Engineer: How does a minibinder grip a surface where hydrophobic side chains lie among flexible, positively charged ones? That is the problem at this largely helical site on an ATP-cone domain-containing protein from the Microgenomates group.

The target sequence is MYKVQKKDGTQEDFDPNKILSGVKKAGGSEEDAQKVLSEIQAWLPTAAQNNVVKALDIRTKGLEVLEQVSPEVFTKFKSYEKPPTS

The starting binder is SIAGMEEIVRRIRNPRFKRALRRILRIAREAHENGSEEKAEEAVDAYYRFAEENAEEIANLPPEEAEDAELLEQFKSMVIGLFLALFFLGNQ

Predicted starting complex, target first:
Amino acid sequence: MYKVQKKDGTQEDFDPNKILSGVKKAGGSEEDAQKVLSEIQAWLPTAAQNNVVKALDIRTKGLEVLEQVSPEVFTKFKSYEKPPTS
Amino acid sequence: SIAGMEEIVRRIRNPRFKRALRRILRIAREAHENGSEEKAEEAVDAYYRFAEENAEEIANLPPEEAEDAELLEQFKSMVIGLFLALFFLGNQ
Repeated sequence: MYKVQKKDGTQEDFDPNKILSGVKKAGGSEEDAQKVLSEIQAWLPTAAQNNVVKALDIRTKGLEVLEQVSPEVFTKFKSYEKPPTS
Repeated sequence: SIAGMEEIVRRIRNPRFKRALRRILRIAREAHENGSEEKAEEAVDAYYRFAEENAEEIANLPPEEAEDAELLEQFKSMVIGLFLALFFLGNQ
């Protein structure tokens, strides 16, 4: 079981269901959510040290995978970072 | 950004839409200020309900309110973007 180390030093279990629910809440399909989760899980062994992975690394990878799997949903993240055109 | 959402609300012409977005913006601002993924999710849920309840009116806007459809899409994208930011990058 993988542990996630947060910025404040605390650890929690990696939760696959959180990934699934978050992608779907953002408008992704169940299929897209499963693909994002699958890609993150395949990557975890390369990123973890002693089964611990940094939360920031999971989040960065998650956005990277989201861009590939569901560009439409990823565009919503980009919209928040930029002000709207007048 | 919250400022961007505020600007969209100001530009909305339909007064019912403006009021609905103000309510959603209040939730979104709280989420932003507190770094609360849960509040951001609440704001997204509120937008989906608003969009569903008003889908026919949004699809049939009079010419003087035609810009509102695009503004609503921009607002939707920003609220979801806020949720994604807190969901993926919100940890300090």

Analyst: Every structure and change in binding here is computed, not measured. At the start, the binder's fourth helix lays F83, L84, F87 and F88 against the target's helices. Its third helix supplies salt bridges, from E37 to target K18 and from E41 and D45 to target K25.

Engineer: The first step is G81L, in the binder's fourth helix. What happens?

Analyst: It is a poorer predicted binder. The glycine only grazes target K76, F77 and Y80, and with leucine the binder cannot be placed reliably. There may be too little room for a large side chain, so the starting design remains the baseline.

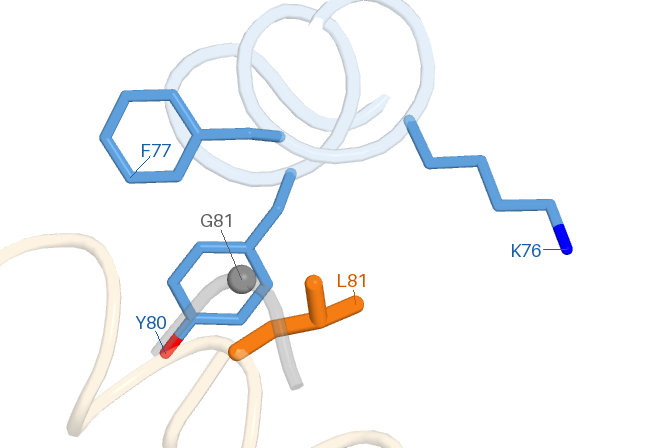
G81L beside target K76, F77 and Y80, with the old side chain gray, the new one orange and target residues blue. These views use one predicted model apiece and draw its polar contacts as dashes; a bond that most other predictions lack is treated as absent in the text.

Engineer: What about E41D, in the third helix?

Analyst: The modelled interface is essentially unchanged, and E41 stays. The shorter acid still rests against target K25 and keeps the salt bridge, suggesting that either length reaches this flexible lysine.

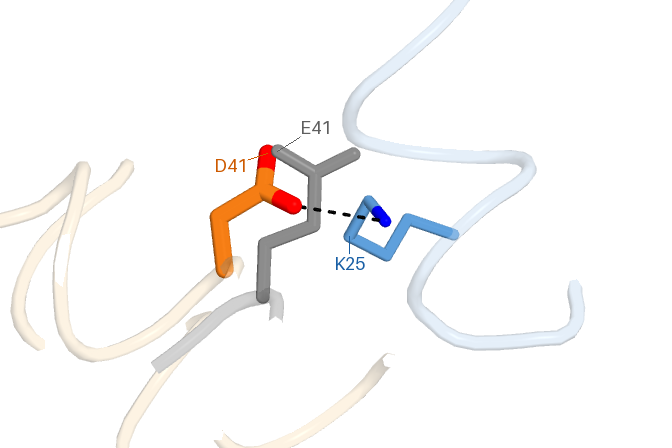
E41D with target K25.

Engineer: And N91Y, in the loop after the fourth helix?

Analyst: The modelled interface improves greatly. Asparagine merely brushes target K6, whereas tyrosine lies against target K18, I19, A55, I58 and R59, and its backbone hydrogen-bonds to R59. The ring probably suits both the hydrophobic residues and the carbon stems of the charged ones. Binder L84 also gains target V73, and binder F88 gains target L66 and F77. This becomes the baseline.

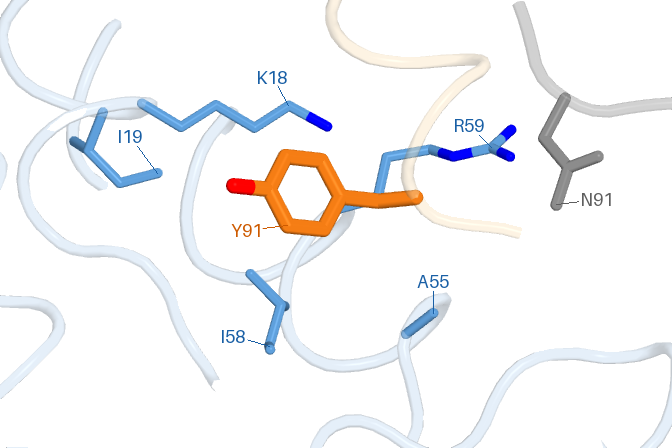
N91Y among target K18, I19, A55, I58 and R59, with the old binder laid onto the new pose.

Engineer: How does I2L/L89M/Y91N compare with that?

Analyst: It is a much poorer predicted binder and is dropped. Binder position 2 hardly meets target Y80 either way, and M89 makes fuller contact with target R59, but N91 holds none of the tyrosine's contacts. Binder Q92 also loses a backbone hydrogen bond with target K7. The missing ring is a plausible cause, though this step does not separate the swaps.

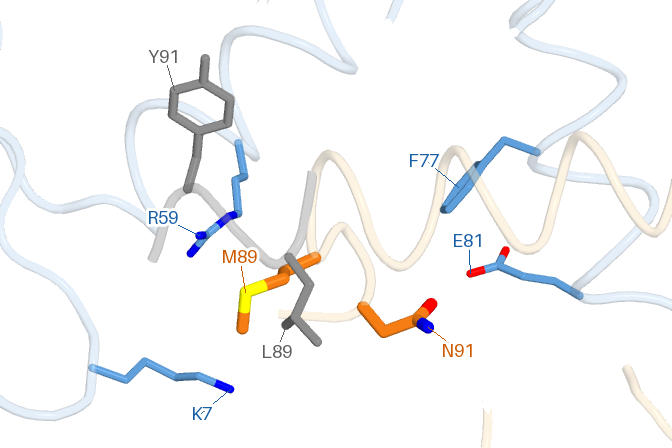
Y91N/L89M with target K7, R59, F77 and E81, the old binder overlaid on the new pose.

Engineer: Next is L82W/A85V/L89Y, all in the fourth helix.

Analyst: The modelled interface deteriorates sharply. In the baseline, which stands, binder L82 and A85 rest on target Y80, and binder L89 skims target R59. With all three enlarged, no dependable arrangement emerges. Crowding is possible, but there are no new contacts to confirm it.

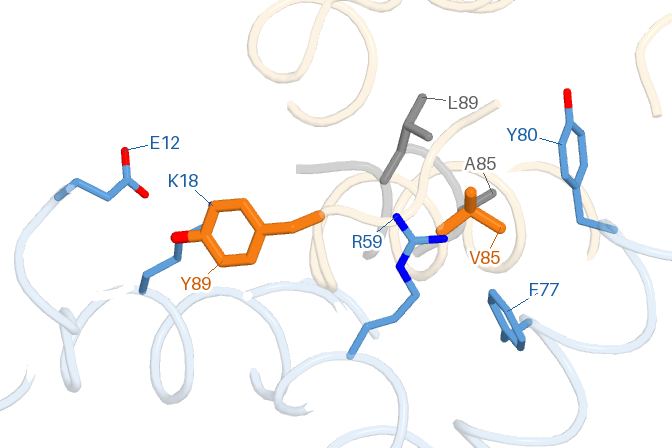
L89Y/A85V laid onto the earlier pose, with target E12, K18, R59, F77 and Y80.

Engineer: What does S1M/M78W/F88A do?

Analyst: It gives a far poorer predicted binder, so none of it is kept. Binder F88 spans target R59, G62, L63, L66 and F77, while alanine has no lasting contact. Binder W78 does settle against target Y80 and P83, and binder M1 grazes that proline. These additions apparently cannot make up for uncovering a hydrophobic patch.

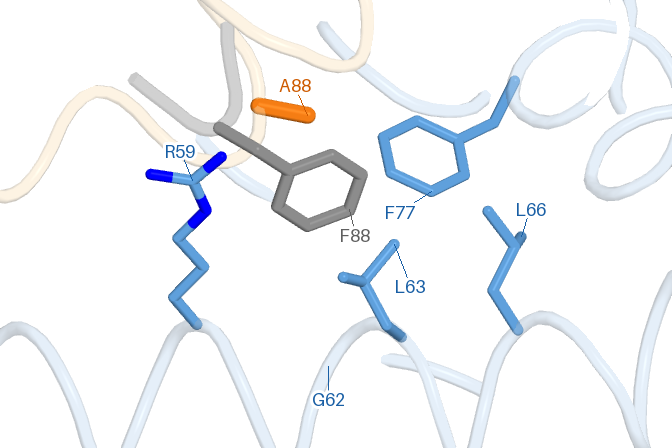
F88A with target R59, G62, L63, L66 and F77.

Engineer: And L82M/L84A/Y91D?

Analyst: The modelled interface deteriorates badly, and the baseline holds. Binder M82 loses target Y80, while binder A84 keeps target A26 and F77 but misses V73. Aspartate at 91 finds no stable partner, although the tyrosine it replaces lies between positive residues. The whole binder shifts too, losing hydrogen bonds from its H32 and Y48, so blame is hard to assign.

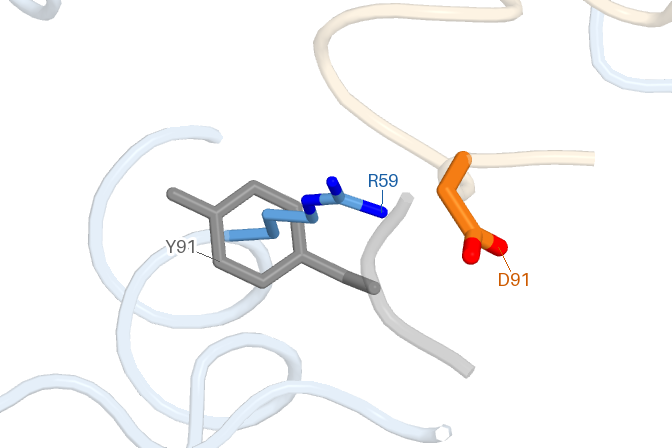
Y91D with target R59, the old binder superposed on the new pose.

Engineer: How about E37D/E41D/M78K?

Analyst: That is a much poorer predicted binder, and it is set aside. The local contacts do not explain why: binder D37 forms a salt bridge with target K18, D41 keeps the one with target K25, and K78 hydrogen-bonds to the backbone of target S79. The cost may lie elsewhere, as binder L84 loses target V73, and binder F88 loses target F77 and its backbone bond to target R59.

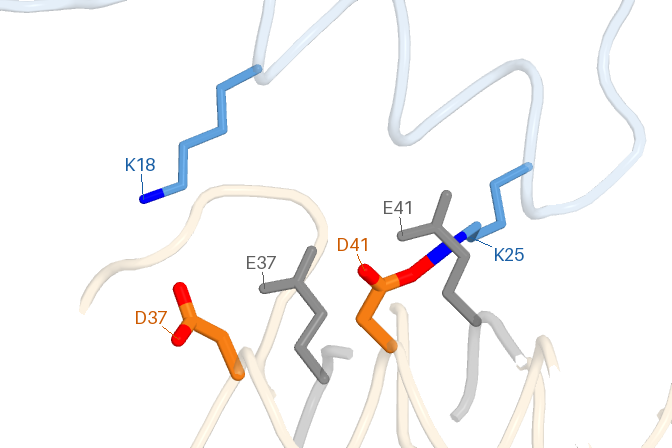
E41D/E37D with target K18 and K25.

Engineer: What comes of I80Q/A85N/L89G, in the fourth helix?

Analyst: It is a better predicted binder, and all three swaps join the baseline. Binder Q80 keeps the isoleucine's contacts with target A26 and K76, adding hydrogen bonds to K76 and the backbone of target K25. Binder N85 still meets target Y80, and now both touches target F77 and hydrogen-bonds to its backbone. Position 89 stays marginal, and binder Y91 loses its backbone bond to target R59. The amides plausibly help by satisfying polar groups without giving up packing, but no swap is isolated.

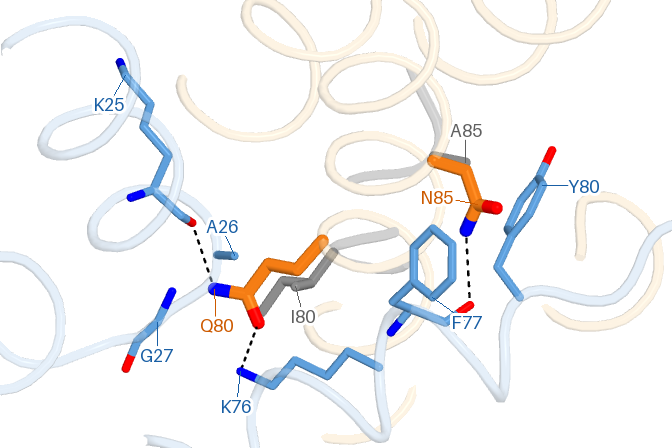
I80Q/A85N with target K25, A26, G27, K76, F77 and Y80.

Engineer: Then Q80I/N85A/Y91N?

Analyst: The modelled interface deteriorates greatly, and the swaps are discarded. Binder I80 and A85 retain the packing but cannot make the amides' hydrogen bonds. N91 lets go of the target patch around A55 and I58, and binder Q92 parts from target K7. Both polar and nonpolar losses may contribute.

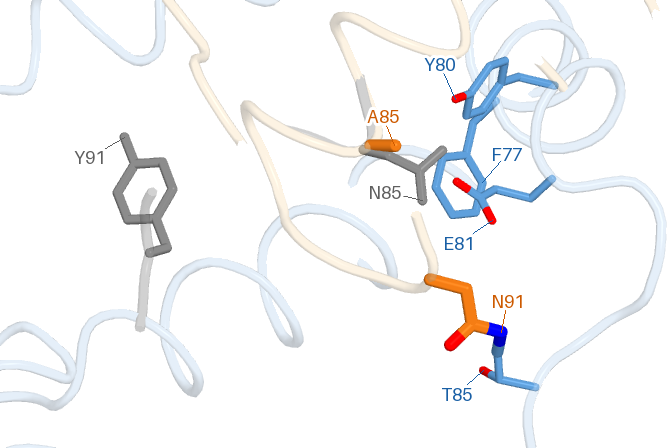
Y91N/N85A with target F77, Y80, E81 and T85, the old binder laid onto the new pose.

Engineer: What about F88D alone?

Analyst: A far poorer predicted binder results, so F88 stays. Aspartate still touches target R59 but gives up G62, L63, L66 and F77, and binder Y91 slips off target I19 and I58. An acid beside arginine might look attractive, yet no salt bridge appears. Together with the alanine variant, this suggests that the position needs hydrophobic bulk.

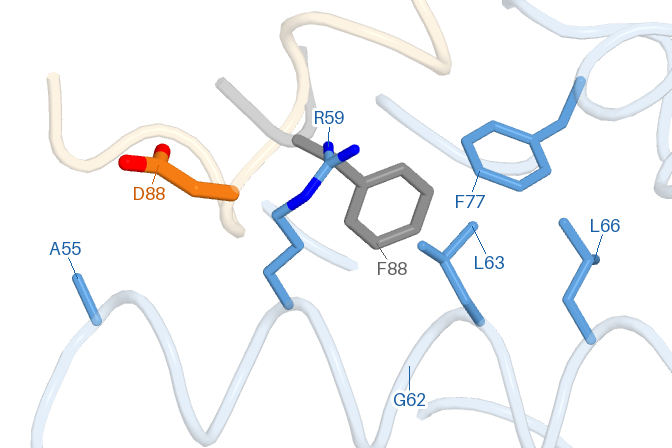
F88D with target A55, R59, G62, L63, L66 and F77.

Engineer: And A66R, earlier in the binder's fourth helix?

Analyst: Predicted binding is about the same, and the swap is not adopted. Neither residue makes sustained contact with the target, which probably explains the indifference.

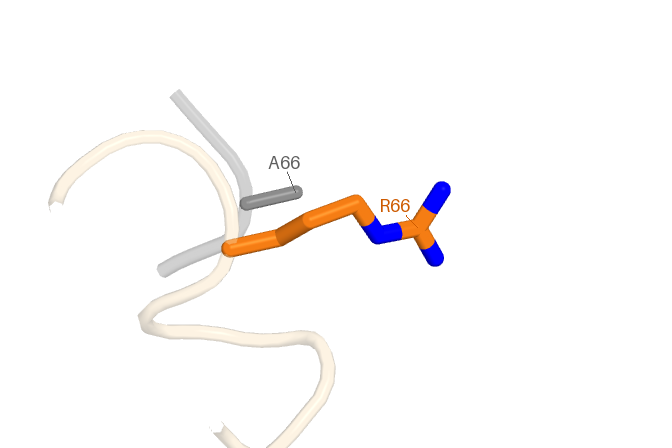
A66R, with no target residue near enough to draw.

Engineer: How does H32E/L82V/F87I fare?

Analyst: The modelled interface deteriorates, leaving the baseline in place. Binder E32 preserves the hydrogen bond to target Y80, and V82 still leans on that ring. However, binder F87 covers target K18, I19 and G22, whereas isoleucine reaches only K18. Binder F88 also stops packing against target R59. A flat ring may fit better over the target's glycine, though the other swaps could share the blame.

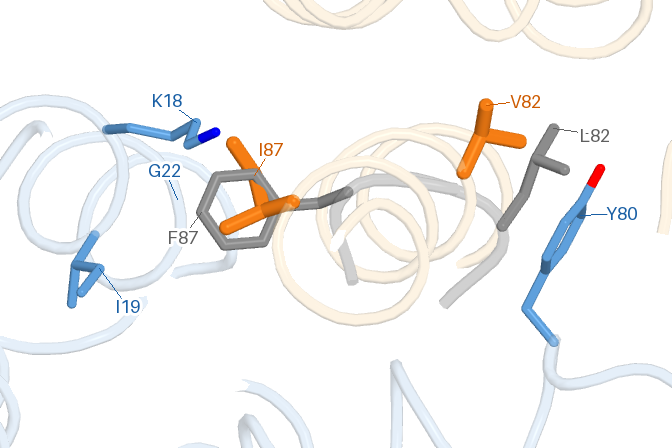
F87I/L82V with target K18, I19, G22 and Y80.

Engineer: Next is G90A, at the end of the fourth helix.

Analyst: The modelled interface improves, and A90 enters the baseline. Glycine lightly touches target K6, and alanine adds only a glancing contact with target K18. Binder Y91 regains its backbone bond to target R59 while losing target I19. Alanine favors helices more than glycine does, so it may steady the turn leading into Y91.

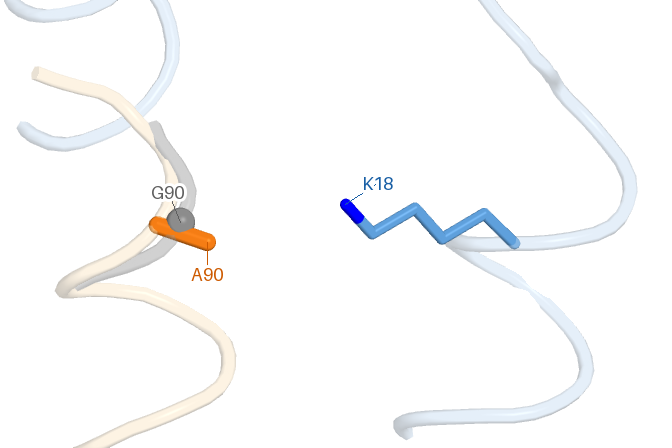
G90A with target K18.

Engineer: What does H32K do in the second helix?

Analyst: It makes a poorer predicted binder, and H32 is retained. Histidine hydrogen-bonds to target Y80, which lysine scarcely contacts. Glutamate also keeps that bond, so the tyrosine hydroxyl may want an acceptor, a role charged lysine cannot fill.

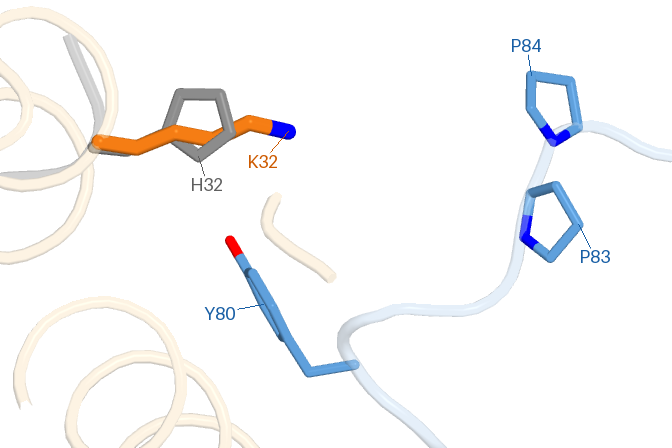
H32K with target Y80, P83 and P84.

Engineer: And Q80I/F83Y/Y91N?

Analyst: The modelled interface deteriorates severely, so nothing carries forward. Binder Y83 covers target G22 and K25 just as phenylalanine does. But I80 forfeits the hydrogen bonds to target K25 and K76, and N91 trades the tyrosine's broad contact for a faint one with target K6. Those losses seem the likelier causes.

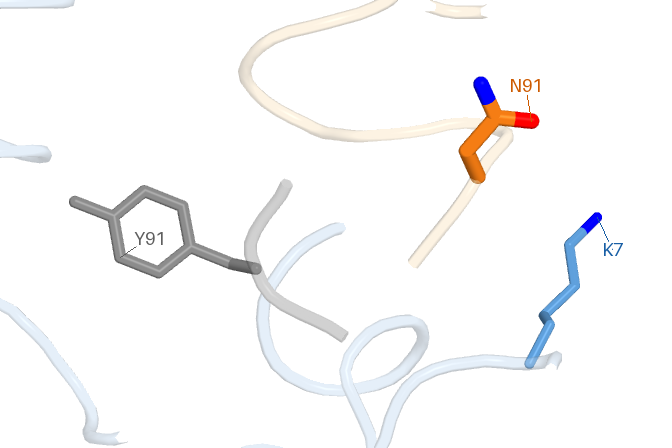
Y91N with target K7, the old binder overlaid on the new pose.

Engineer: What about E37Q, in the third helix?

Analyst: It is a poorer predicted binder, and E37 stays. In this baseline the glutamate forms a salt bridge with target K18, while glutamine only brushes it. The two are similar in size, which points to the lost charge.

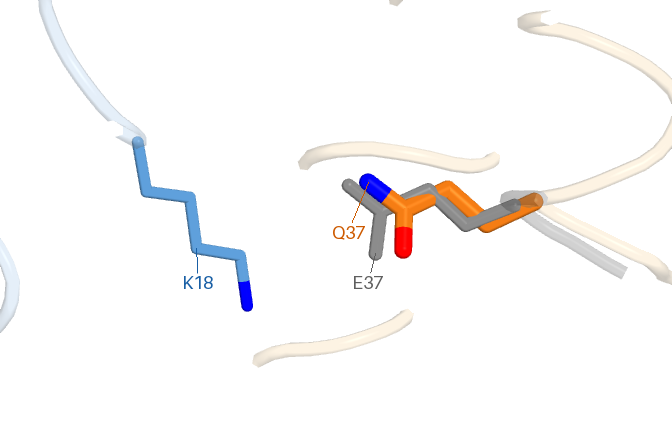
E37Q with target K18.

Engineer: How does N85A/G89L/Y91N compare?

Analyst: It is a much poorer predicted binder, and the baseline is unchanged. Binder A85 loses the hydrogen bond to the backbone of target F77. L89 lacks the backbone bond that glycine now makes to target R59, and N91 again has no settled contact. Any of these may contribute.

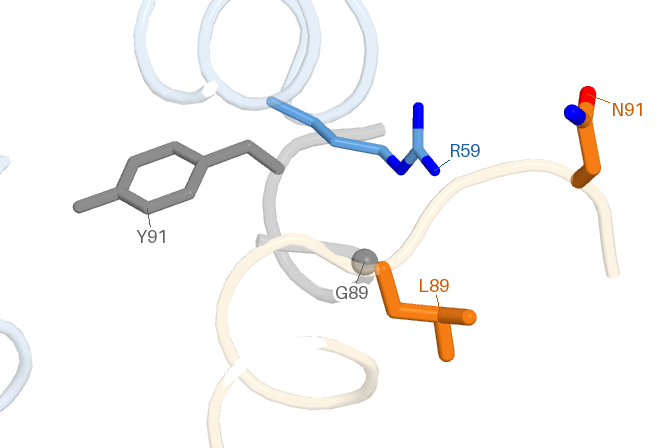
Y91N/G89L with target R59, the old binder superposed on the new pose.

Engineer: And Y91N by itself?

Analyst: The modelled interface deteriorates greatly, so Y91 remains. Its contacts with target K18, A55, I58 and R59 vanish. Binder F88 also loses target F77 and its bond to target R59, and binder Q92 releases target K7. This swap alone is enough for a large loss, and the tyrosine seems to hold its neighbors in place as well.

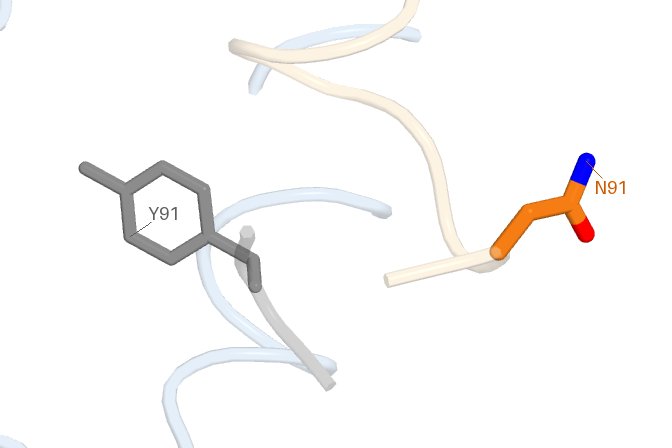
Y91N, with the old binder laid onto the new pose and no target residue close enough to draw.

Engineer: Which design is best overall?

Analyst: The one carrying I80Q/A85N/L89G/G90A/N91Y. It is a far better predicted binder than the start, and its interface is modelled with confidence.

Its sequence is SIAGMEEIVRRIRNPRFKRALRRILRIAREAHENGSEEKAEEAVDAYYRFAEENAEEIANLPPEEAEDAELLEQFKSMVQGLFLNLFFGAYQ

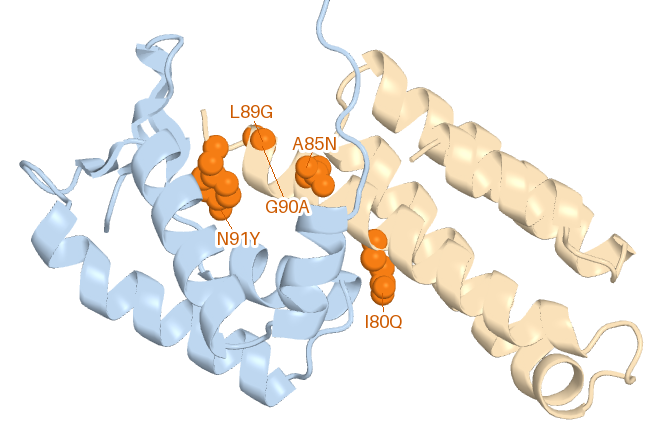
The whole final complex, with the target pale blue, the binder pale orange and side chains that differ from the start as orange spheres.

Engineer: So what does this target want from a binder?

Analyst: The predictions favor aromatic rings at binder positions 88 and 91: phenylalanine against target G62, L63, L66 and F77, and tyrosine against target K18, A55, I58 and R59. Binder L84 and F87 extend that hydrophobic face, though the evidence for them comes from combined swaps.

Around this core, they favor glutamate at binder position 37 for target K18, histidine at 32 for target Y80, and alanine over glycine at 90. Amides at 80 and 85, reaching the target's backbone, are favored as a set with glycine at 89. They argue against leucine at 81, against enlarging 82, 85 and 89 together, and above all against replacing the ring at 88 or 91 with a short polar side chain, even an acid where positive target residues lie close by.